Side-chain recognition between an antibody Fv and a YokE-like PH domain

The target was a YokE-like PH domain-containing protein from unclassified Candidatus Saccharibacteria: MFNLFKKKEKLPLCASGEYNGTYNPIKDSVLSAELLFDHDSVTFLFDKGVKKDVIRRFDWSEVEGFDFNSKKEDKTVVFRTILYLKDGQITLVKPIEESNVQYGIITTLEPHYKKIRQFVAGKLNSESSK

The starting binder was an antibody Fv: VH: EVQLEESGGGLVTPGGSLRLSCAASGYTISNSGMSWVRQTPEKRLEWVAFISGDGSEKSYPDTVKGRFTISRDDAKNTLYLQMSSLQSEDTAMYYCTRQDFSTYDYWGRGTTLTVSS VL: QAVVTQESALTTSPGETVTLTCRSSTGAVTYLNSANWVQEKPDHLFTGLIGANSNRMAGVPVRFSGSLIGGKAALTITGAQTEDEAIYFCALQLNEQIVFGGGTKLTVL

The site included a target loop, Lys48 to Lys51, and strands bearing Ser16, Glu34, Asp47 and Lys94. Both antibody chains met the loop, CDR-H3 lay against the strands, and the light chain reached target Pro12 and Cys14. All structures and binding effects described here were predicted, and none was measured. Numbering is sequential along each chain, and residues not assigned to the heavy or light chain are the target's. Each mutant was made from, and compared with, the best design so far, called the reference.

The first mutant changed heavy-chain serine 102 to arginine, light-chain tyrosine 31 to asparagine and light-chain serine 54 to lysine. The heavy-chain serine had hydrogen-bonded to Glu34, Asp47 and Lys52, the tyrosine had touched Pro12, Leu36 and Arg57, and the light-chain serine had grazed Pro12. It ranked far worse than the starting design and could not be placed reliably. Arginine may have been too long for the serine's polar niche.

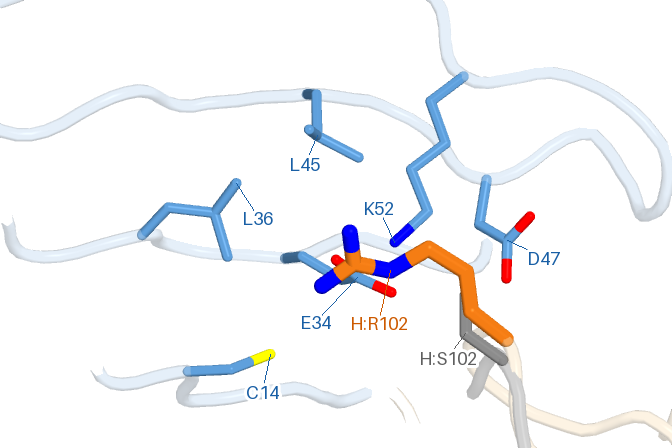
Heavy-chain serine 102 (gray) to arginine (orange), overlaid on the reference pose, with target residues including Glu34, Asp47 and Lys52 in blue. Throughout, dashed lines are the polar contacts of just the one model drawn; the text follows the consensus of the predictions, so the two can differ.

Light-chain tyrosine 31 to asparagine was next combined with light-chain asparagine 53 to threonine and heavy-chain phenylalanine 101 to tyrosine. Light-chain Asn53 had lacked a steady contact, while the phenylalanine had lain against Ser16, Gly17, Glu18, Ser32 and Lys94. This mutant ranked better and became the reference. Heavy-chain Tyr101 kept most of that packing, and light-chain Asn31 still met Pro12 and Leu36. Light-chain Thr53, Ser54 and Leu68 also engaged Pro12, suggesting a closer fit around the proline.

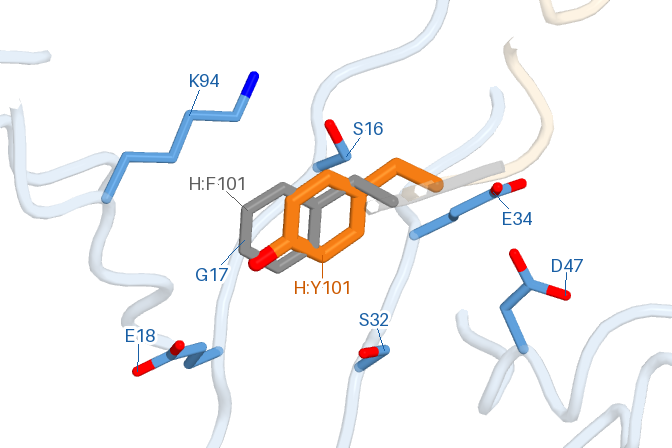
Heavy-chain phenylalanine 101 to tyrosine, beside target Ser16, Gly17, Glu18 and Lys94.

The third mutant carried heavy-chain glycine 33 to phenylalanine, heavy-chain tyrosine 101 to phenylalanine and light-chain asparagine 55 to isoleucine. The glycine had no steady partner, the tyrosine had covered the Ser16 patch, and the asparagine had hydrogen-bonded to His112 and the Cys14 backbone. The result was expected to be a weaker binder. Heavy-chain Phe33 reached Ser32, Lys48 and Gly49, but light-chain Ile55 merely rested on Cys14, and heavy-chain Ser102 lost its bond to Lys52. Added packing apparently did not repay the lost hydrogen bonds.

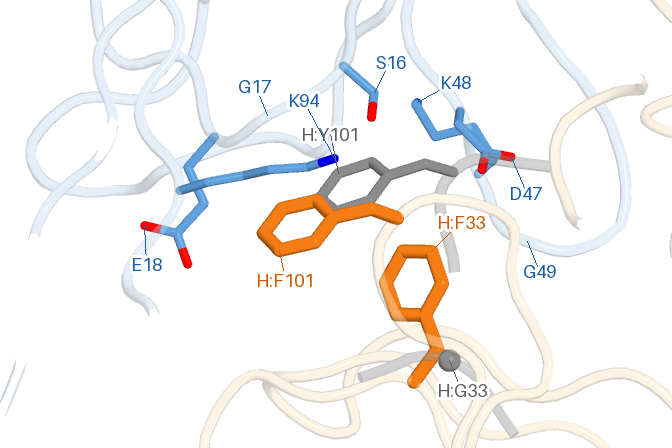
Heavy-chain tyrosine 101 and glycine 33, each to phenylalanine, with target Gly17, Lys48, Gly49 and Lys94.

Heavy-chain serine 30, without a steady contact, was then changed to arginine, alongside light-chain serine 54 to threonine, asparagine 55 to glutamine and glutamine 93 to phenylalanine. Those three had bonded to the backbones of Pro12, Cys14 and Gly49, respectively. The combination ranked better and was carried forward. Heavy-chain Arg30 met Glu97. In the light chain, Thr54 kept its bond while packing along target residues 10 to 12, Gln55 touched target His112, and Phe93 lay against target Val50 and Lys52. Broader packing probably outweighed the bonds surrendered, though no replacement could be credited alone.

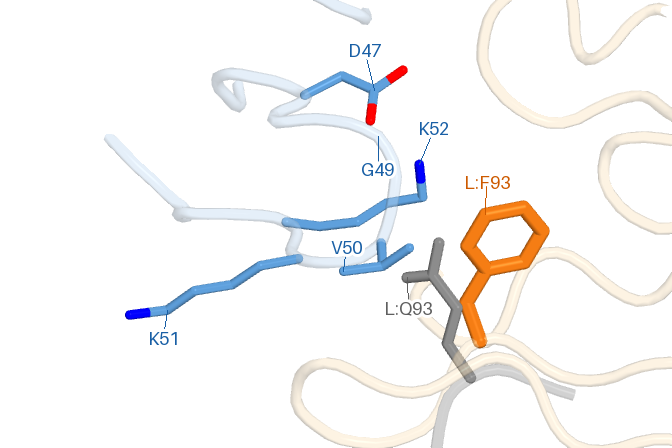
Light-chain glutamine 93 to phenylalanine, near target Gly49, Val50 and Lys52.

The fifth mutant combined heavy-chain threonine 28 to phenylalanine, heavy-chain arginine 30 to lysine and light-chain asparagine 31 to aspartate. Both heavy-chain residues had touched Glu97, the threonine also bonding to Ser99 and Asn100, and the asparagine had bonded to Asp38. A much weaker binder was predicted, with no dependable structure. Plausible causes were the missing threonine hydroxyl and repulsion between the new aspartate and Asp38.

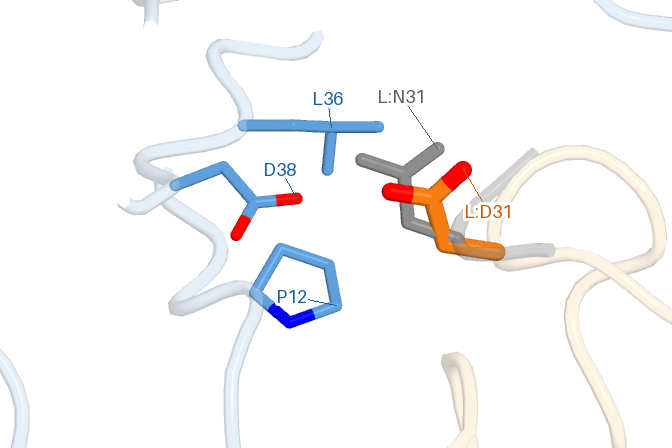
Light-chain asparagine 31 to aspartate, with target Pro12, Leu36 and Asp38.

Next came heavy-chain phenylalanine 50 to lysine, heavy-chain tyrosine 101 to phenylalanine and light-chain serine 34 to proline. Heavy-chain Phe50 had rested on Gly49, the tyrosine by now bonded to Glu18, and the serine had brushed Lys52. The mutant ranked far worse, and its placement was uncertain. Lost ring packing, a lost hydrogen bond or a proline-distorted backbone could each have contributed.

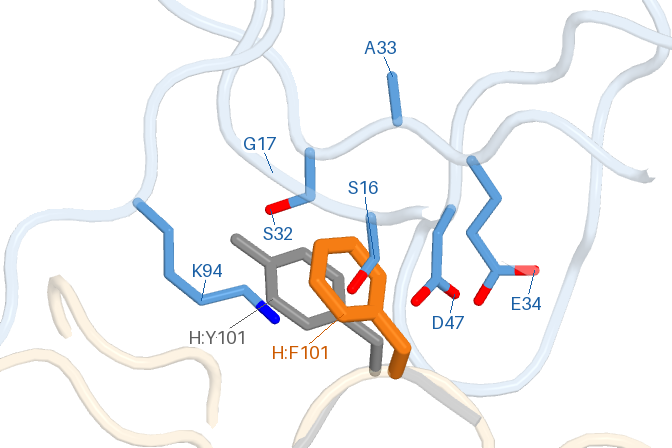
Heavy-chain tyrosine 101 to phenylalanine, overlaid on the reference pose near target Ser16, Ser32 and Lys94.

Another mutant paired heavy-chain tyrosine 101 to alanine, at the same patch, with light-chain alanine 58 to tyrosine, where the alanine had scarcely reached Thr108. It too ranked far worse. Heavy-chain Ala101 contacted Glu34 and Asp47 instead of the ring's partners, heavy-chain Ser102 traded a bond to Glu34 for one to Asp47, and light-chain Tyr58 met Gly104. Uncovering the patch was the likeliest cost.

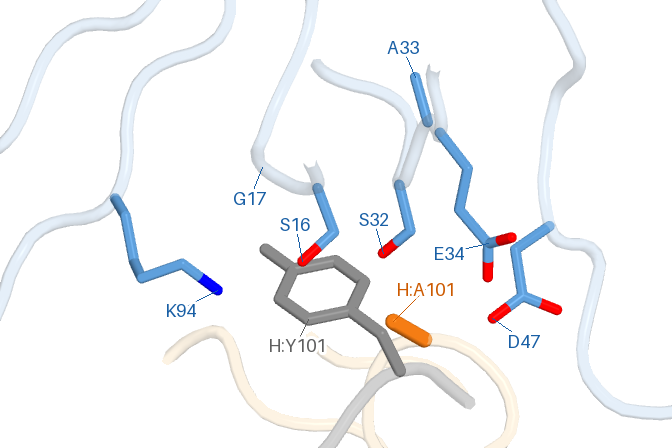
Heavy-chain tyrosine 101 to alanine, among target Ser16, Glu34, Asp47 and Lys94.

The eighth mutant restored four starting residues through heavy-chain tyrosine 101 to phenylalanine and light-chain asparagine 31 to tyrosine, threonine 54 to serine and glutamine 55 to asparagine. The outgoing residues' partners had included Glu18, Asp38, Pro12 and His112, respectively. Binding was expected to be much weaker, and no trustworthy complex emerged. Since all four restored residues had been accommodated at the start, their effects perhaps depended on the other replacements made since.

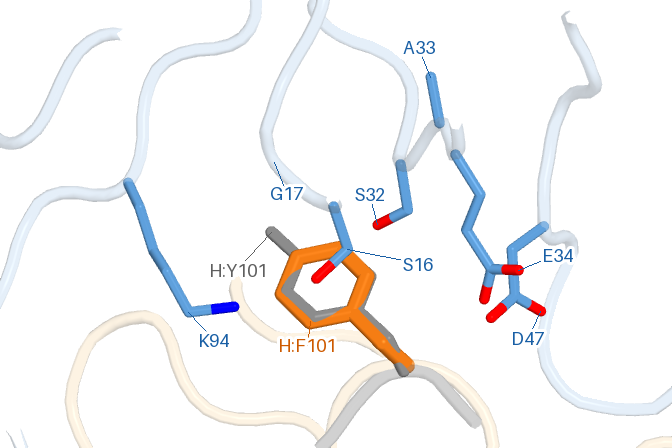
Heavy-chain tyrosine 101 to phenylalanine, with target Gly17, Ser32 and Lys94.

Heavy-chain threonine 28 to alanine and arginine 30 to asparagine then altered only residues facing Glu97, Ser99 and Asn100. This pair ranked far worse and left the binding geometry unresolved. The hydroxyl, the long positive side chain, or both seemed important at this polar, acidic edge.

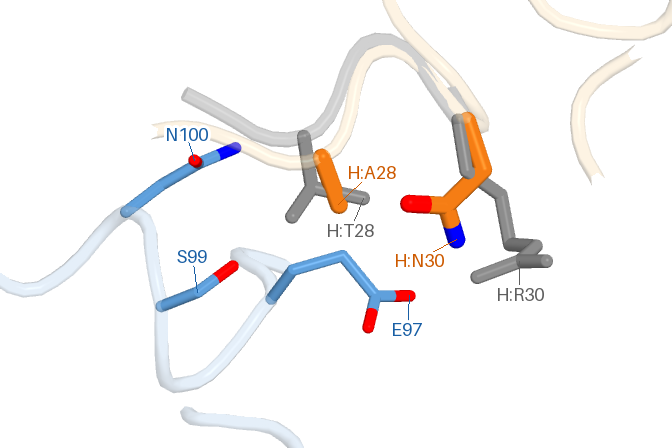
Heavy-chain threonine 28 to alanine and arginine 30 to asparagine, overlaid on the reference pose by target Glu97, Ser99 and Asn100.

The tenth mutant changed heavy-chain tyrosine 27 to leucine and tyrosine 106 to phenylalanine. The former had leaned on Asn100, and the latter had made no lasting contact. It ranked better and became the reference. The leucine only grazed Asn100, and the phenylalanine Tyr103, so the contacts did not explain the gain.

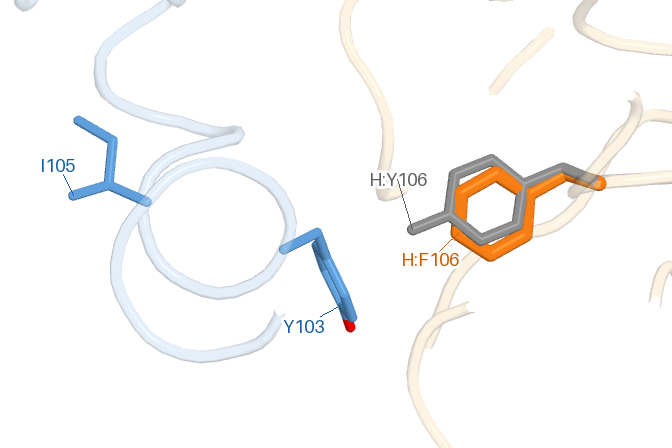
Heavy-chain tyrosine 106 to phenylalanine, near target Tyr103 and Ile105.

Three light-chain replacements followed: threonine 53 to tryptophan, alanine 58 to valine and glutamate 96 to tyrosine. The threonine had touched Pro12, the alanine had skimmed Thr108, and the glutamate had formed a salt bridge with Lys51. Expected to be a stronger binder, this mutant was kept. The tryptophan stayed on Pro12, the valine fitted against Ile105 and Thr108, and the tyrosine lay along Lys51. Light-chain Leu68 gained a backbone hydrogen bond with Leu11. Greater nonpolar contact may have more than offset the lost salt bridge.

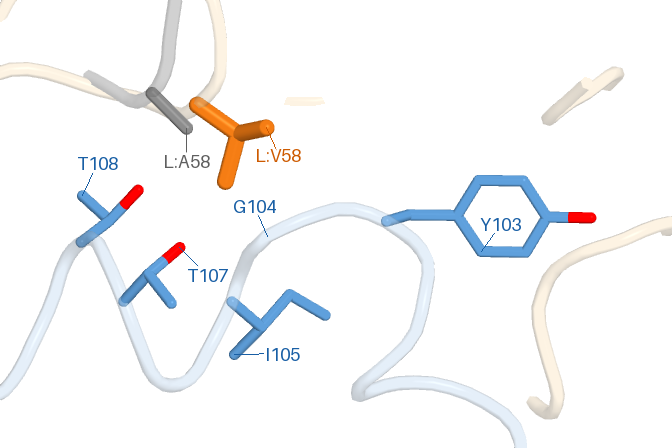
Light-chain alanine 58 to valine, beside target Ile105 and Thr108.

The twelfth mutant carried light-chain leucine 32 to isoleucine, serine 34 to glycine and threonine 54 to isoleucine. The leucine had met Val54, the serine had brushed Glu34 and Lys52, and the threonine had bonded to the Pro12 backbone. It ranked far worse, without a credible pose. Isoleucine lacks threonine's hydroxyl, which may have mattered, as may glycine's flexibility.

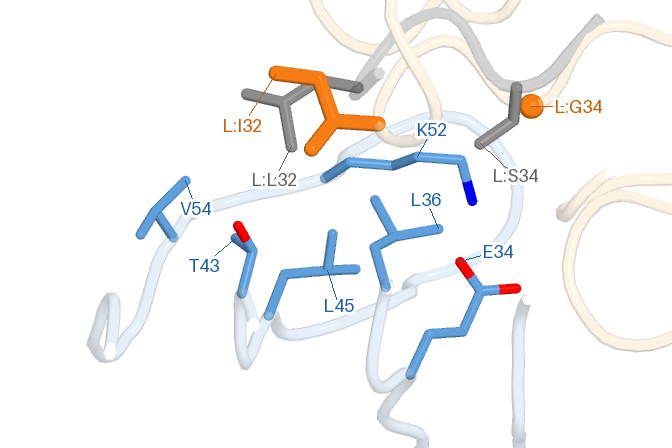
Light-chain leucine 32 to isoleucine and serine 34 to glycine, overlaid on the reference pose near target Glu34, Lys52 and Val54.

In the heavy chain, glycine 26 to isoleucine was tried with glutamate 57 to glutamine and tyrosine 101 to lysine. The glycine had lightly touched Ser99, Asn100 and Tyr103, the glutamate had met Lys48, and the tyrosine had covered its usual patch. The prediction was a much weaker binder whose contacts could not be established. A flexible cation beside Lys94 was probably a poor substitute for the ring.

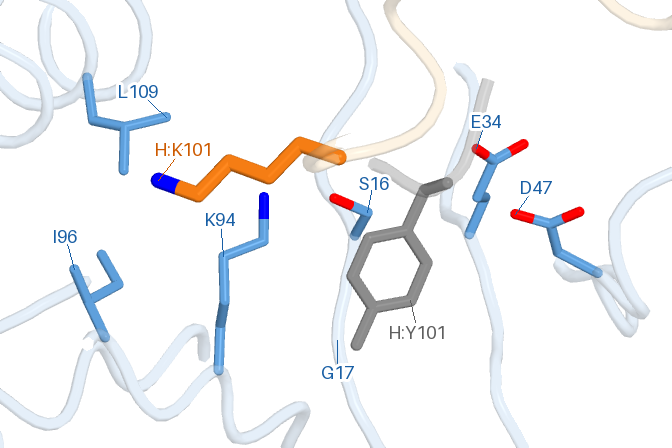
Heavy-chain tyrosine 101 to lysine, overlaid on the reference pose among target Ser16, Glu34 and Lys94.

A further mutant combined heavy-chain glycine 26 to serine, heavy-chain asparagine 31 to aspartate and light-chain serine 34 to arginine. The asparagine had touched Pro95 and bonded to Glu97, while the others had made only their glancing contacts. It ranked far worse, with no reliable arrangement. Like charges may have clashed, aspartate with Glu97 and arginine with Lys52.

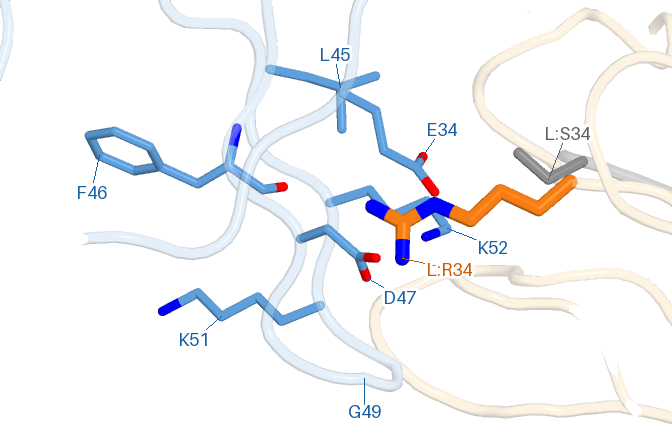
Light-chain serine 34 to arginine, overlaid on the reference pose near target Glu34, Asp47 and Lys52.

The best design overall was the eleventh mutant, which retained the replacements of the second, fourth and tenth and ranked far better than the start: VH: EVQLEESGGGLVTPGGSLRLSCAASGLTIRNSGMSWVRQTPEKRLEWVAFISGDGSEKSYPDTVKGRFTISRDDAKNTLYLQMSSLQSEDTAMYYCTRQDYSTYDFWGRGTTLTVSS VL: QAVVTQESALTTSPGETVTLTCRSSTGAVTNLNSANWVQEKPDHLFTGLIGAWTQRMVGVPVRFSGSLIGGKAALTITGAQTEDEAIYFCALFLNYQIVFGGGTKLTVL

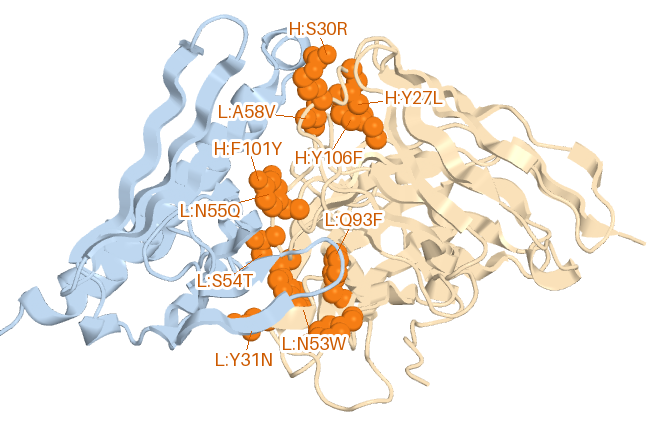
The final complex, with the target pale blue, the binder pale orange and side chains differing from the start as orange spheres.

The predictions favored an aromatic ring at heavy-chain 101, preferably tyrosine within reach of Glu18, beside a small heavy-chain Ser102 bonding to Glu34 and Lys52. At the Glu97 edge they favored hydrogen bonding and positive charge, supplied by heavy-chain Thr28, Arg30 and Asn31. Around Pro12, the preferred combination was light-chain Asn31, Trp53 and Thr54, mixing packing with hydrogen bonds. Light-chain Phe93 and Tyr96 offered rings to the Val50 loop, and light-chain Val58 a compact nonpolar group to the Ile105 helix.

Designs ranked worse when they removed the ring at heavy-chain 101, put a long side chain at heavy-chain 102, placed acids beside Asp38 or Glu97, or replaced heavy-chain Thr28, light-chain Ser34 or light-chain Thr54. Because replacements always came in groups, each single-position preference remained an inference.